Mutations in a minibinder against a group 1 truncated hemoglobin

The binder covered a helical surface of a group 1 truncated hemoglobin from Pseudomonadota, where exposed isoleucine, valine and proline side chains lay among polar and charged ones. All structures here were computed, and every statement about binding is a prediction drawn from a modeled interface, not a measurement.

Target sequence: MKQFKFRPAALAMISGMVLACSAVNAHAGYYEEFGQKQGIANIIDDFVGVVAADNRINSYFAHANIPALKAALTNQVCEALGGPCKYTGPAMGPLHHSMGVTQAAFNALTEDLIIAMDQHHVSVPAQNHLIKILAPMSKDIITK

Starting binder sequence: SRRERLLRSFKLFLRMVVLRMLEEKGIDDDDEFDELYEEMLENSKSFFDRIAEKYDDDEFDEYLEKRRKKFSKN

Computed backbone of the complex, before any changes:
Amino acid sequence: MKQFKFRPAALAMISGMVLACSAVNAHAGYYEEFGQKQGIANIIDDFVGVVAADNRINSYFAHANIPALKAALTNQVCEALGGPCKYTGPAMGPLHHSMGVTQAAFNALTEDLIIAMDQHHVSVPAQNHLIKILAPMSKDIITK
Amino acid sequence: SRRERLLRSFKLFLRMVVLRMLEEKGIDDDDEFDELYEEMLENSKSFFDRIAEKYDDDEFDEYLEKRRKKFSKN
């Protein structure tokens, strides 16, 4: 059996952050500032639309199941903001291994998310909070 | 507009710089992130304004037109 142990520290850190969420949720308003789960889902709807129109990156999503993608992203953002949701999809590194995502593509994706958040009047501090959580995931997503 | 896109890209770049700086110091705090970001953005205001003046909508339209022509020929 191939060892799956080279990520125990990452799993422990993720679990530890979840267990300490009552203290880490010091700004309890971010989930609410995004409009709870429904507000997040509305932002994700607009985000996916912006991405679909963005020729820099839309090829990465040419075969995506759009409803499933929206549901997964909504849960991921909801969980990241301290909401009552769980991302249950695969780990980002193995999922993106063969996709060839570049730093420029990741930046374009993040810019499109900012467009959607601006359209929904999400405050700069709330946007910064989400970007701060998502940007380190670039190491797991970028494969080139 | 294209200037708004350029400014958005610059603001994202500043956020990435702040993230890297605080990560190197082991700091994971929203208030320190927001304060440093706003300080860097304010210090970059004149540069930011000069970039916004230099780029116009025609430059972006020309880029899109070149890509359409290249795609049609192939």

The 74-residue binder met this surface with two helices and the loop between them. From its first helix, R8, S9 and L12 covered the target's N107, T110, E111, I114 and I115, while R15, M16 and L19 reached the target's N128, I131, K132 and A135. Binder D28 in the loop and D30, F33, D34 and Y37 in the second helix lined the target from V124 to K132. Each design was made by mutating the best design so far.

Design 1. S9N/F33N/Y37T changed three binder residues: S9 had hydrogen-bonded to target E111, F33 had rested against target N128 and K132, and Y37 had covered target V124. Predicted affinity fell sharply, and the starting design was retained. The variant could not be placed on the target with confidence. Replacing two aromatic rings with small polar groups probably removed useful packing, although the three effects could not be separated.

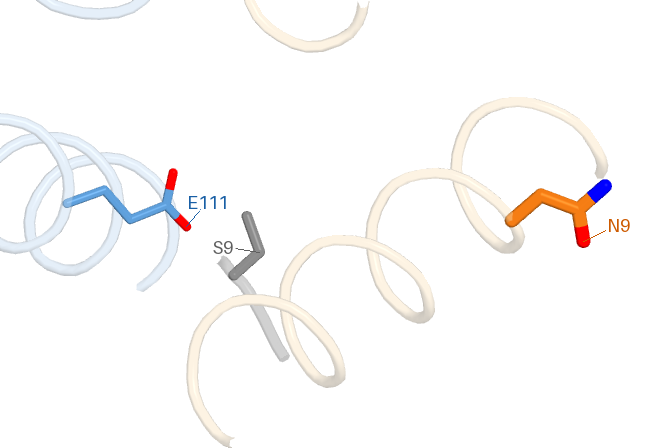
S9N beside target E111, overlaid on the earlier design's pose, with the old side chain gray, the new one orange and the target's residues blue. Here and below, any dashes link polar atoms that lie close in one sampled model; the text follows the consensus of the predictions, so the two can differ.

Design 2. D34T altered a second-helix aspartate that lay against target P125 and hydrogen-bonded to target N128. The result was a large rise in predicted affinity, making this the best design so far. T34 kept both contacts, while binder L12 lost touch with target I114, so the contacts alone did not explain the gain. A neutral side chain with a methyl group may have suited the proline's surroundings better than a carboxylate, which is costly to shield from water.

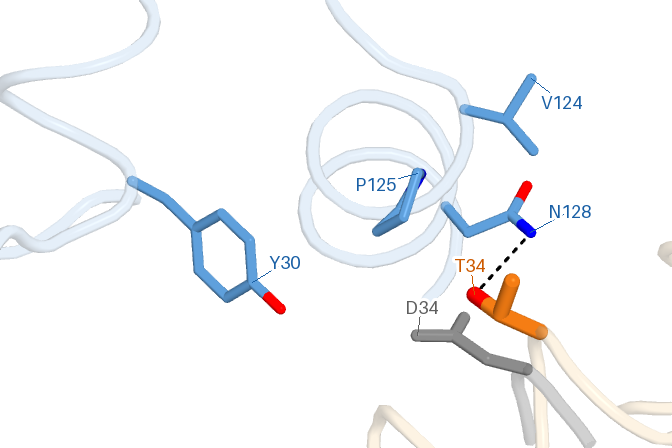
D34T with target Y30, V124, P125 and N128.

Design 3. R15K/D28H/Y37F replaced the arginine that hydrogen-bonded to target N128 and leaned on I131, the aspartate paired with target K132, and the tyrosine on target V124. Predicted affinity fell steeply, and none of the mutations was kept. K15 still bonded to N128 but no longer reached I131, H28 made a backbone hydrogen bond to K132 in place of the salt bridge, and F37 stayed on V124. The lost charge pair and the lost I131 packing were both plausible causes.

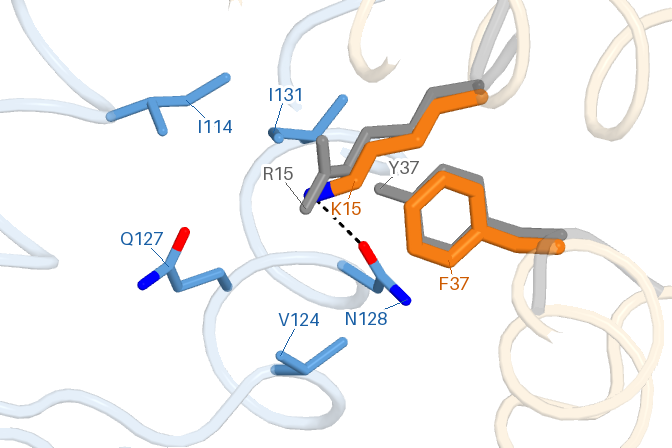
R15K and Y37F with target I114, V124, Q127, N128 and I131.

Design 4. T34K exchanged the new threonine, which touched target P125 and bonded to N128, for lysine. A large fall in predicted affinity followed, so T34 stayed. No reliable bound arrangement emerged. Since threonine outperformed both aspartate and lysine, this site seemed to prefer a compact, uncharged residue.

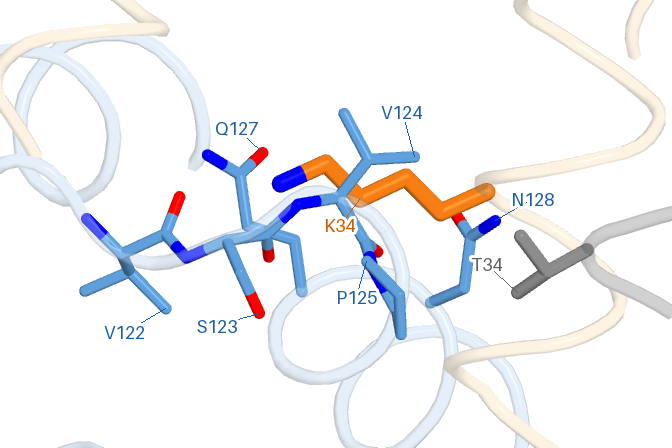
T34K, overlaid on the earlier design's pose, with target V122, S123, V124, P125, Q127 and N128.

Design 5. L12I/R15Y/F33L changed the leucine lying on target N107, T110 and E111, the arginine at target N128 and I131, and the phenylalanine over target N128 and K132. Predicted affinity dropped far below that of the best design so far, and the set was discarded. With the binder's placement uncertain, no new contacts could be assigned. Disturbing two partners of N128 at once may have contributed, as may the branching of isoleucine close to the helix backbone.

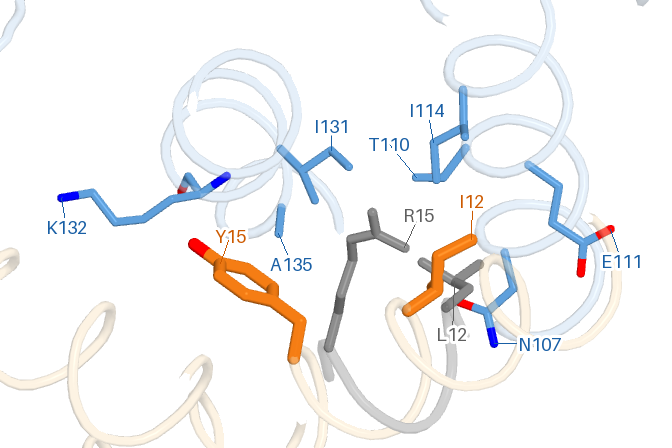
R15Y and L12I with target N107, T110, E111, I114, I131, K132 and A135.

Design 6. R8Y/R15M/D30N neutralized three binder residues: R8 on target I115, R15 at target N128 and I131, and D30, which bonded to target H129 and formed a salt bridge with K132. Predicted affinity fell by a wide margin, and these mutations were dropped. The modeling gave no dependable complex. Methionine could not supply the arginine's side-chain hydrogen bond, nor asparagine the salt bridge, and either loss could have mattered.

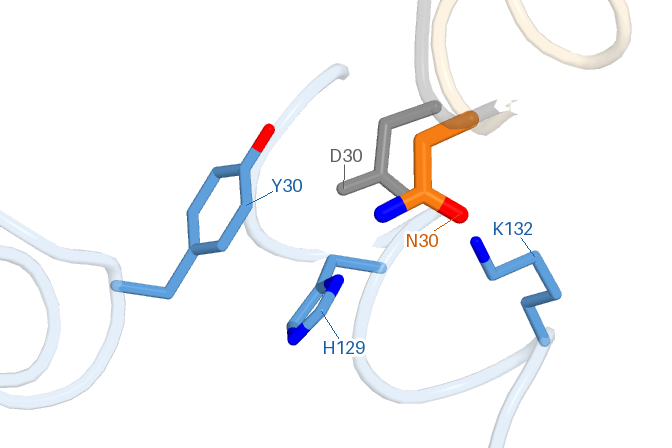
D30N, overlaid on the earlier design's pose, with target Y30, H129 and K132.

Design 7. R8V/M16Q/F71L replaced the arginine on target I115, the methionine on target A135, and a third-helix phenylalanine with no lasting target contact. Predicted affinity rose, and all three mutations were carried forward alongside D34T. V8 nestled against target E111, I114 and I115, Q16 hydrogen-bonded to target N107, and L71 remained unengaged. Elsewhere, binder L12 regained target I114, R15 added a hydrogen bond to target Q127, and E38 met target V124. Valine's fit to the isoleucine pair and the new polar bonds were likely contributors, but no single mutation could be credited.

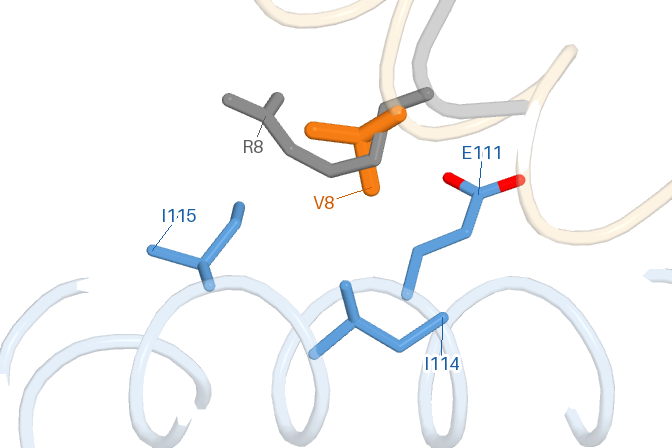
R8V with target E111, I114 and I115.

Design 8. D30F removed an aspartate that by then hydrogen-bonded to target Y30 and H129, lay against H129 and paired with K132. Predicted affinity fell, and D30 was retained. The phenylalanine made contact with target H129, K132 and I133, but that packing apparently did not repay the loss of the hydrogen bonds and salt bridge.

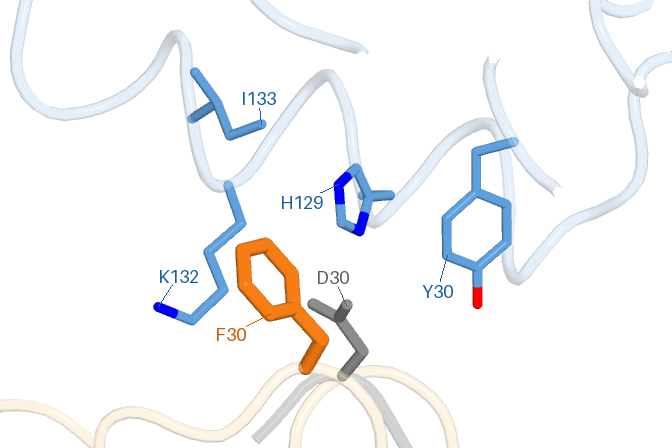
D30F with target Y30, H129, K132 and I133.

Design 9. L19W enlarged the first-helix leucine that rested on target K132. This brought a steep fall in predicted affinity, so leucine was kept. W19 lay on target A135 instead, while binder F33 lost its contact with K132 and T34 lost its hydrogen bond to target N128. The bulky indole probably disturbed the seating of the second helix as well as its own site.

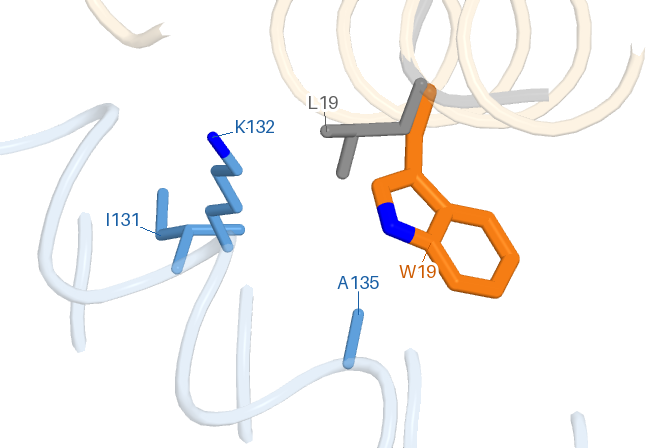
L19W with target I131, K132 and A135.

Design 10. V8Y/F33W/E65H changed the valine on target E111, I114 and I115, the phenylalanine on target N128 and K132, and a third-helix glutamate without a regular target partner. Predicted affinity fell heavily, leaving the best design so far unchanged. Y8 gave up E111 and hydrogen-bonded to target D118, W33 added target I131, and H65 grazed target Q103. Binder R5, R15 and T34 also gained contacts with target R56, I114 and V124, respectively. These additions did not explain the fall, though the larger rings may have forced a less favorable fit.

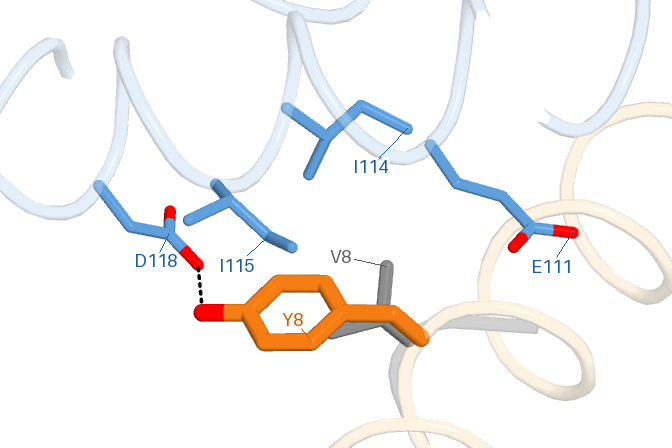
V8Y with target E111, I114, I115 and D118.

Design 11. E53D shortened an acidic second-helix residue that had no persistent contact with the target. Predicted affinity rose, and the variant became the best design so far. D53 had no such contact either, so the interface offered no explanation. An indirect effect on the binder's own structure was possible.

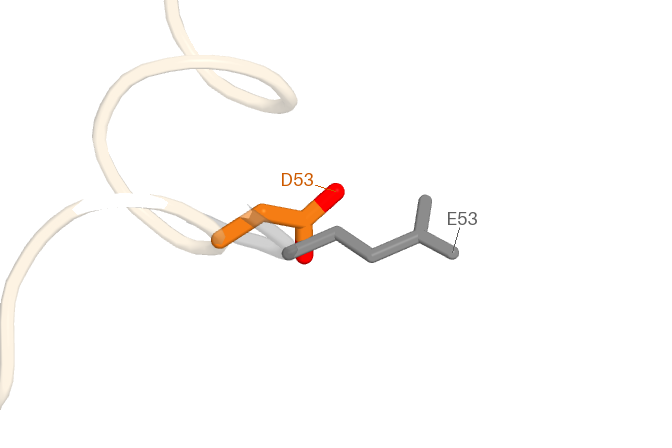
E53D, with no target residue near enough to be drawn.

Design 12. L19Y/F33M/E65A replaced the leucine on target K132, the phenylalanine on target N128 and K132, and a glutamate that now brushed target N107. There was a large fall in predicted affinity, and the set was not adopted. Y19 touched K132 and A135, M33 kept the phenylalanine's partners, and A65 had no stable contact. Little in these contacts accounted for the result, although a poor fit for large rings at position 19 would agree with L19W.

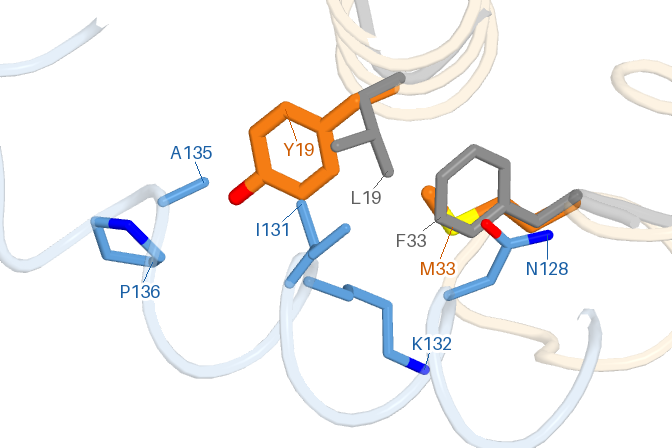
L19Y and F33M with target N128, I131, K132, A135 and P136.

Design 13. L12Y put an aromatic residue in place of the leucine spanning target N107, T110, E111 and I114. Predicted affinity declined, and L12 stayed. Tyrosine touched the same residues, so the cause was not evident from the contacts. Its rigid, polar-tipped ring may have matched the surface less closely than leucine did.

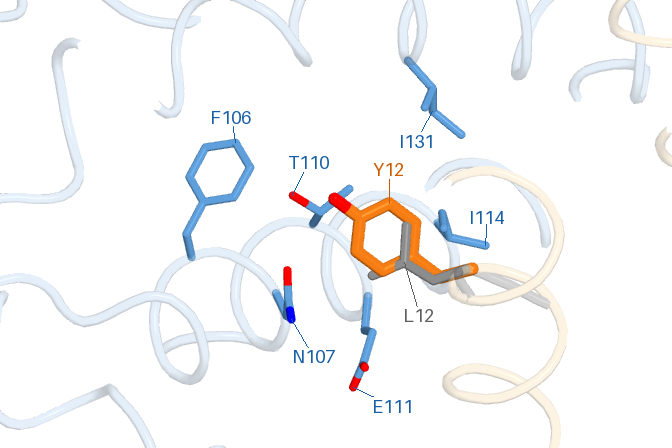
L12Y with target F106, N107, T110, E111, I114 and I131.

Design 14. R15E reversed the charge of the residue that hydrogen-bonded to target Q127 and N128 and lay along I131. Predicted affinity fell sharply, and arginine was retained. No trustworthy binding position was found. Glutamate is shorter and cannot donate side-chain hydrogen bonds, so it probably failed to bridge these residues. Lysine, tyrosine and methionine had also fared badly here, though only in combination with other mutations.

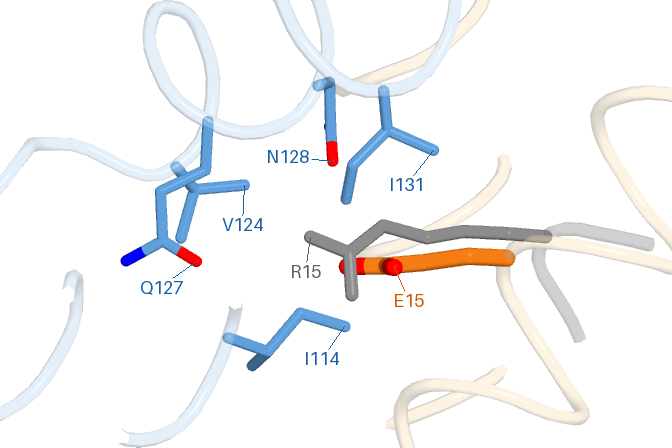
R15E with target I114, V124, Q127, N128 and I131.

Design 15. E38K reversed the charge of a second-helix residue that at this stage only skimmed target V124. Predicted affinity was essentially unchanged, and the mutation was not carried forward. K38 settled against V124, but the position was probably too peripheral for its charge or this packing to matter much.

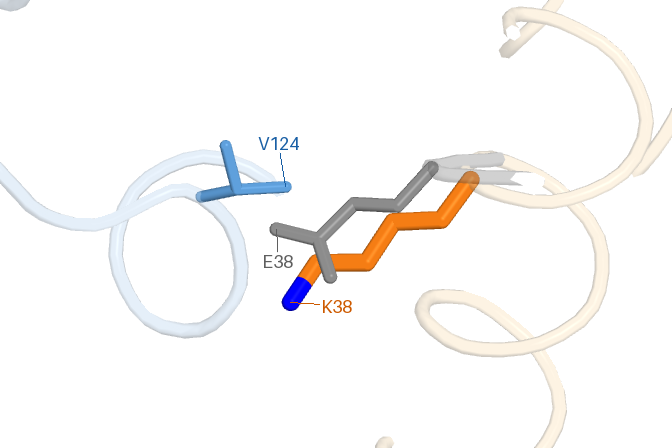
E38K with target V124.

Design 16. V8H substituted histidine for the valine against target E111, I114 and I115. Predicted affinity fell, so valine remained. H8 kept both isoleucines, lost E111 and hydrogen-bonded to target D118, much as tyrosine had in design 10. Reaching D118 seemed a poor exchange for the close fit of a small nonpolar side chain.

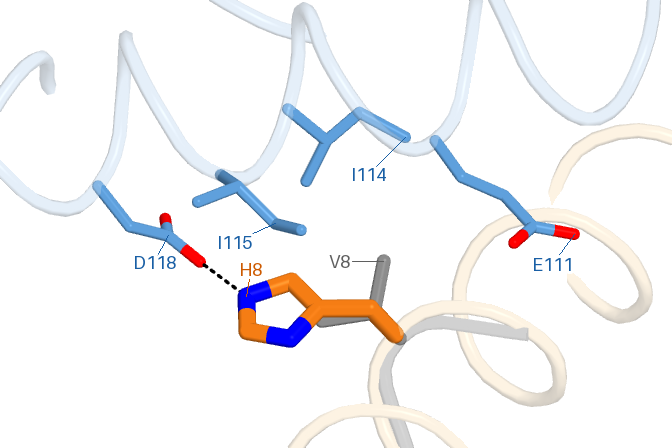
V8H with target E111, I114, I115 and D118.

The best design overall was design 11, which carried R8V/M16Q/D34T/E53D/F71L. Its predicted affinity was far above that of the starting binder, and its interface was modeled with confidence.

Final binder sequence: SRRERLLVSFKLFLRQVVLRMLEEKGIDDDDEFTELYEEMLENSKSFFDRIADKYDDDEFDEYLEKRRKKLSKN

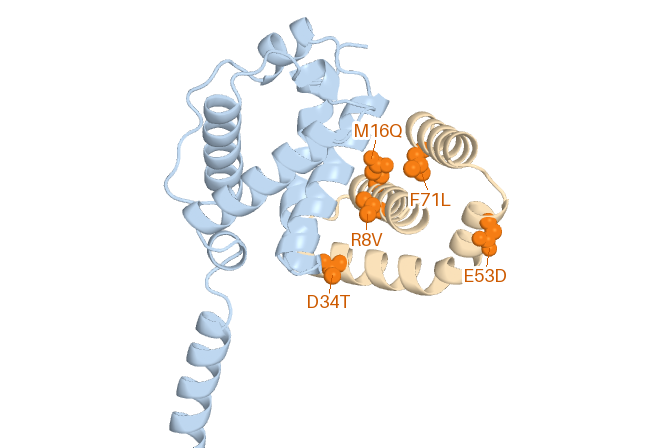
The whole final complex, with the target pale blue, the binder pale orange and the side chains that differ from the start as orange spheres.

Overall, the predictions favored compact nonpolar side chains on the binder's first helix: V8 and L12 around target I114, and L19 against target K132. They also favored arginine at 15 to span target Q127, N128 and I131, aspartate at 30 to engage target Y30, H129 and K132, and a small neutral hydrogen-bonding residue, threonine, at 34 beside target P125 and N128. Polar S9 and Q16, acidic D28, and aromatic F33 and Y37 completed the binder's interface, although none was tested alone. D53 was favored for reasons the contacts did not reveal. The changes to avoid, by these predictions, were rings at 8, 12 and 19, charge reversal at 15, loss of the carboxylate at 30, and a charged residue at 34.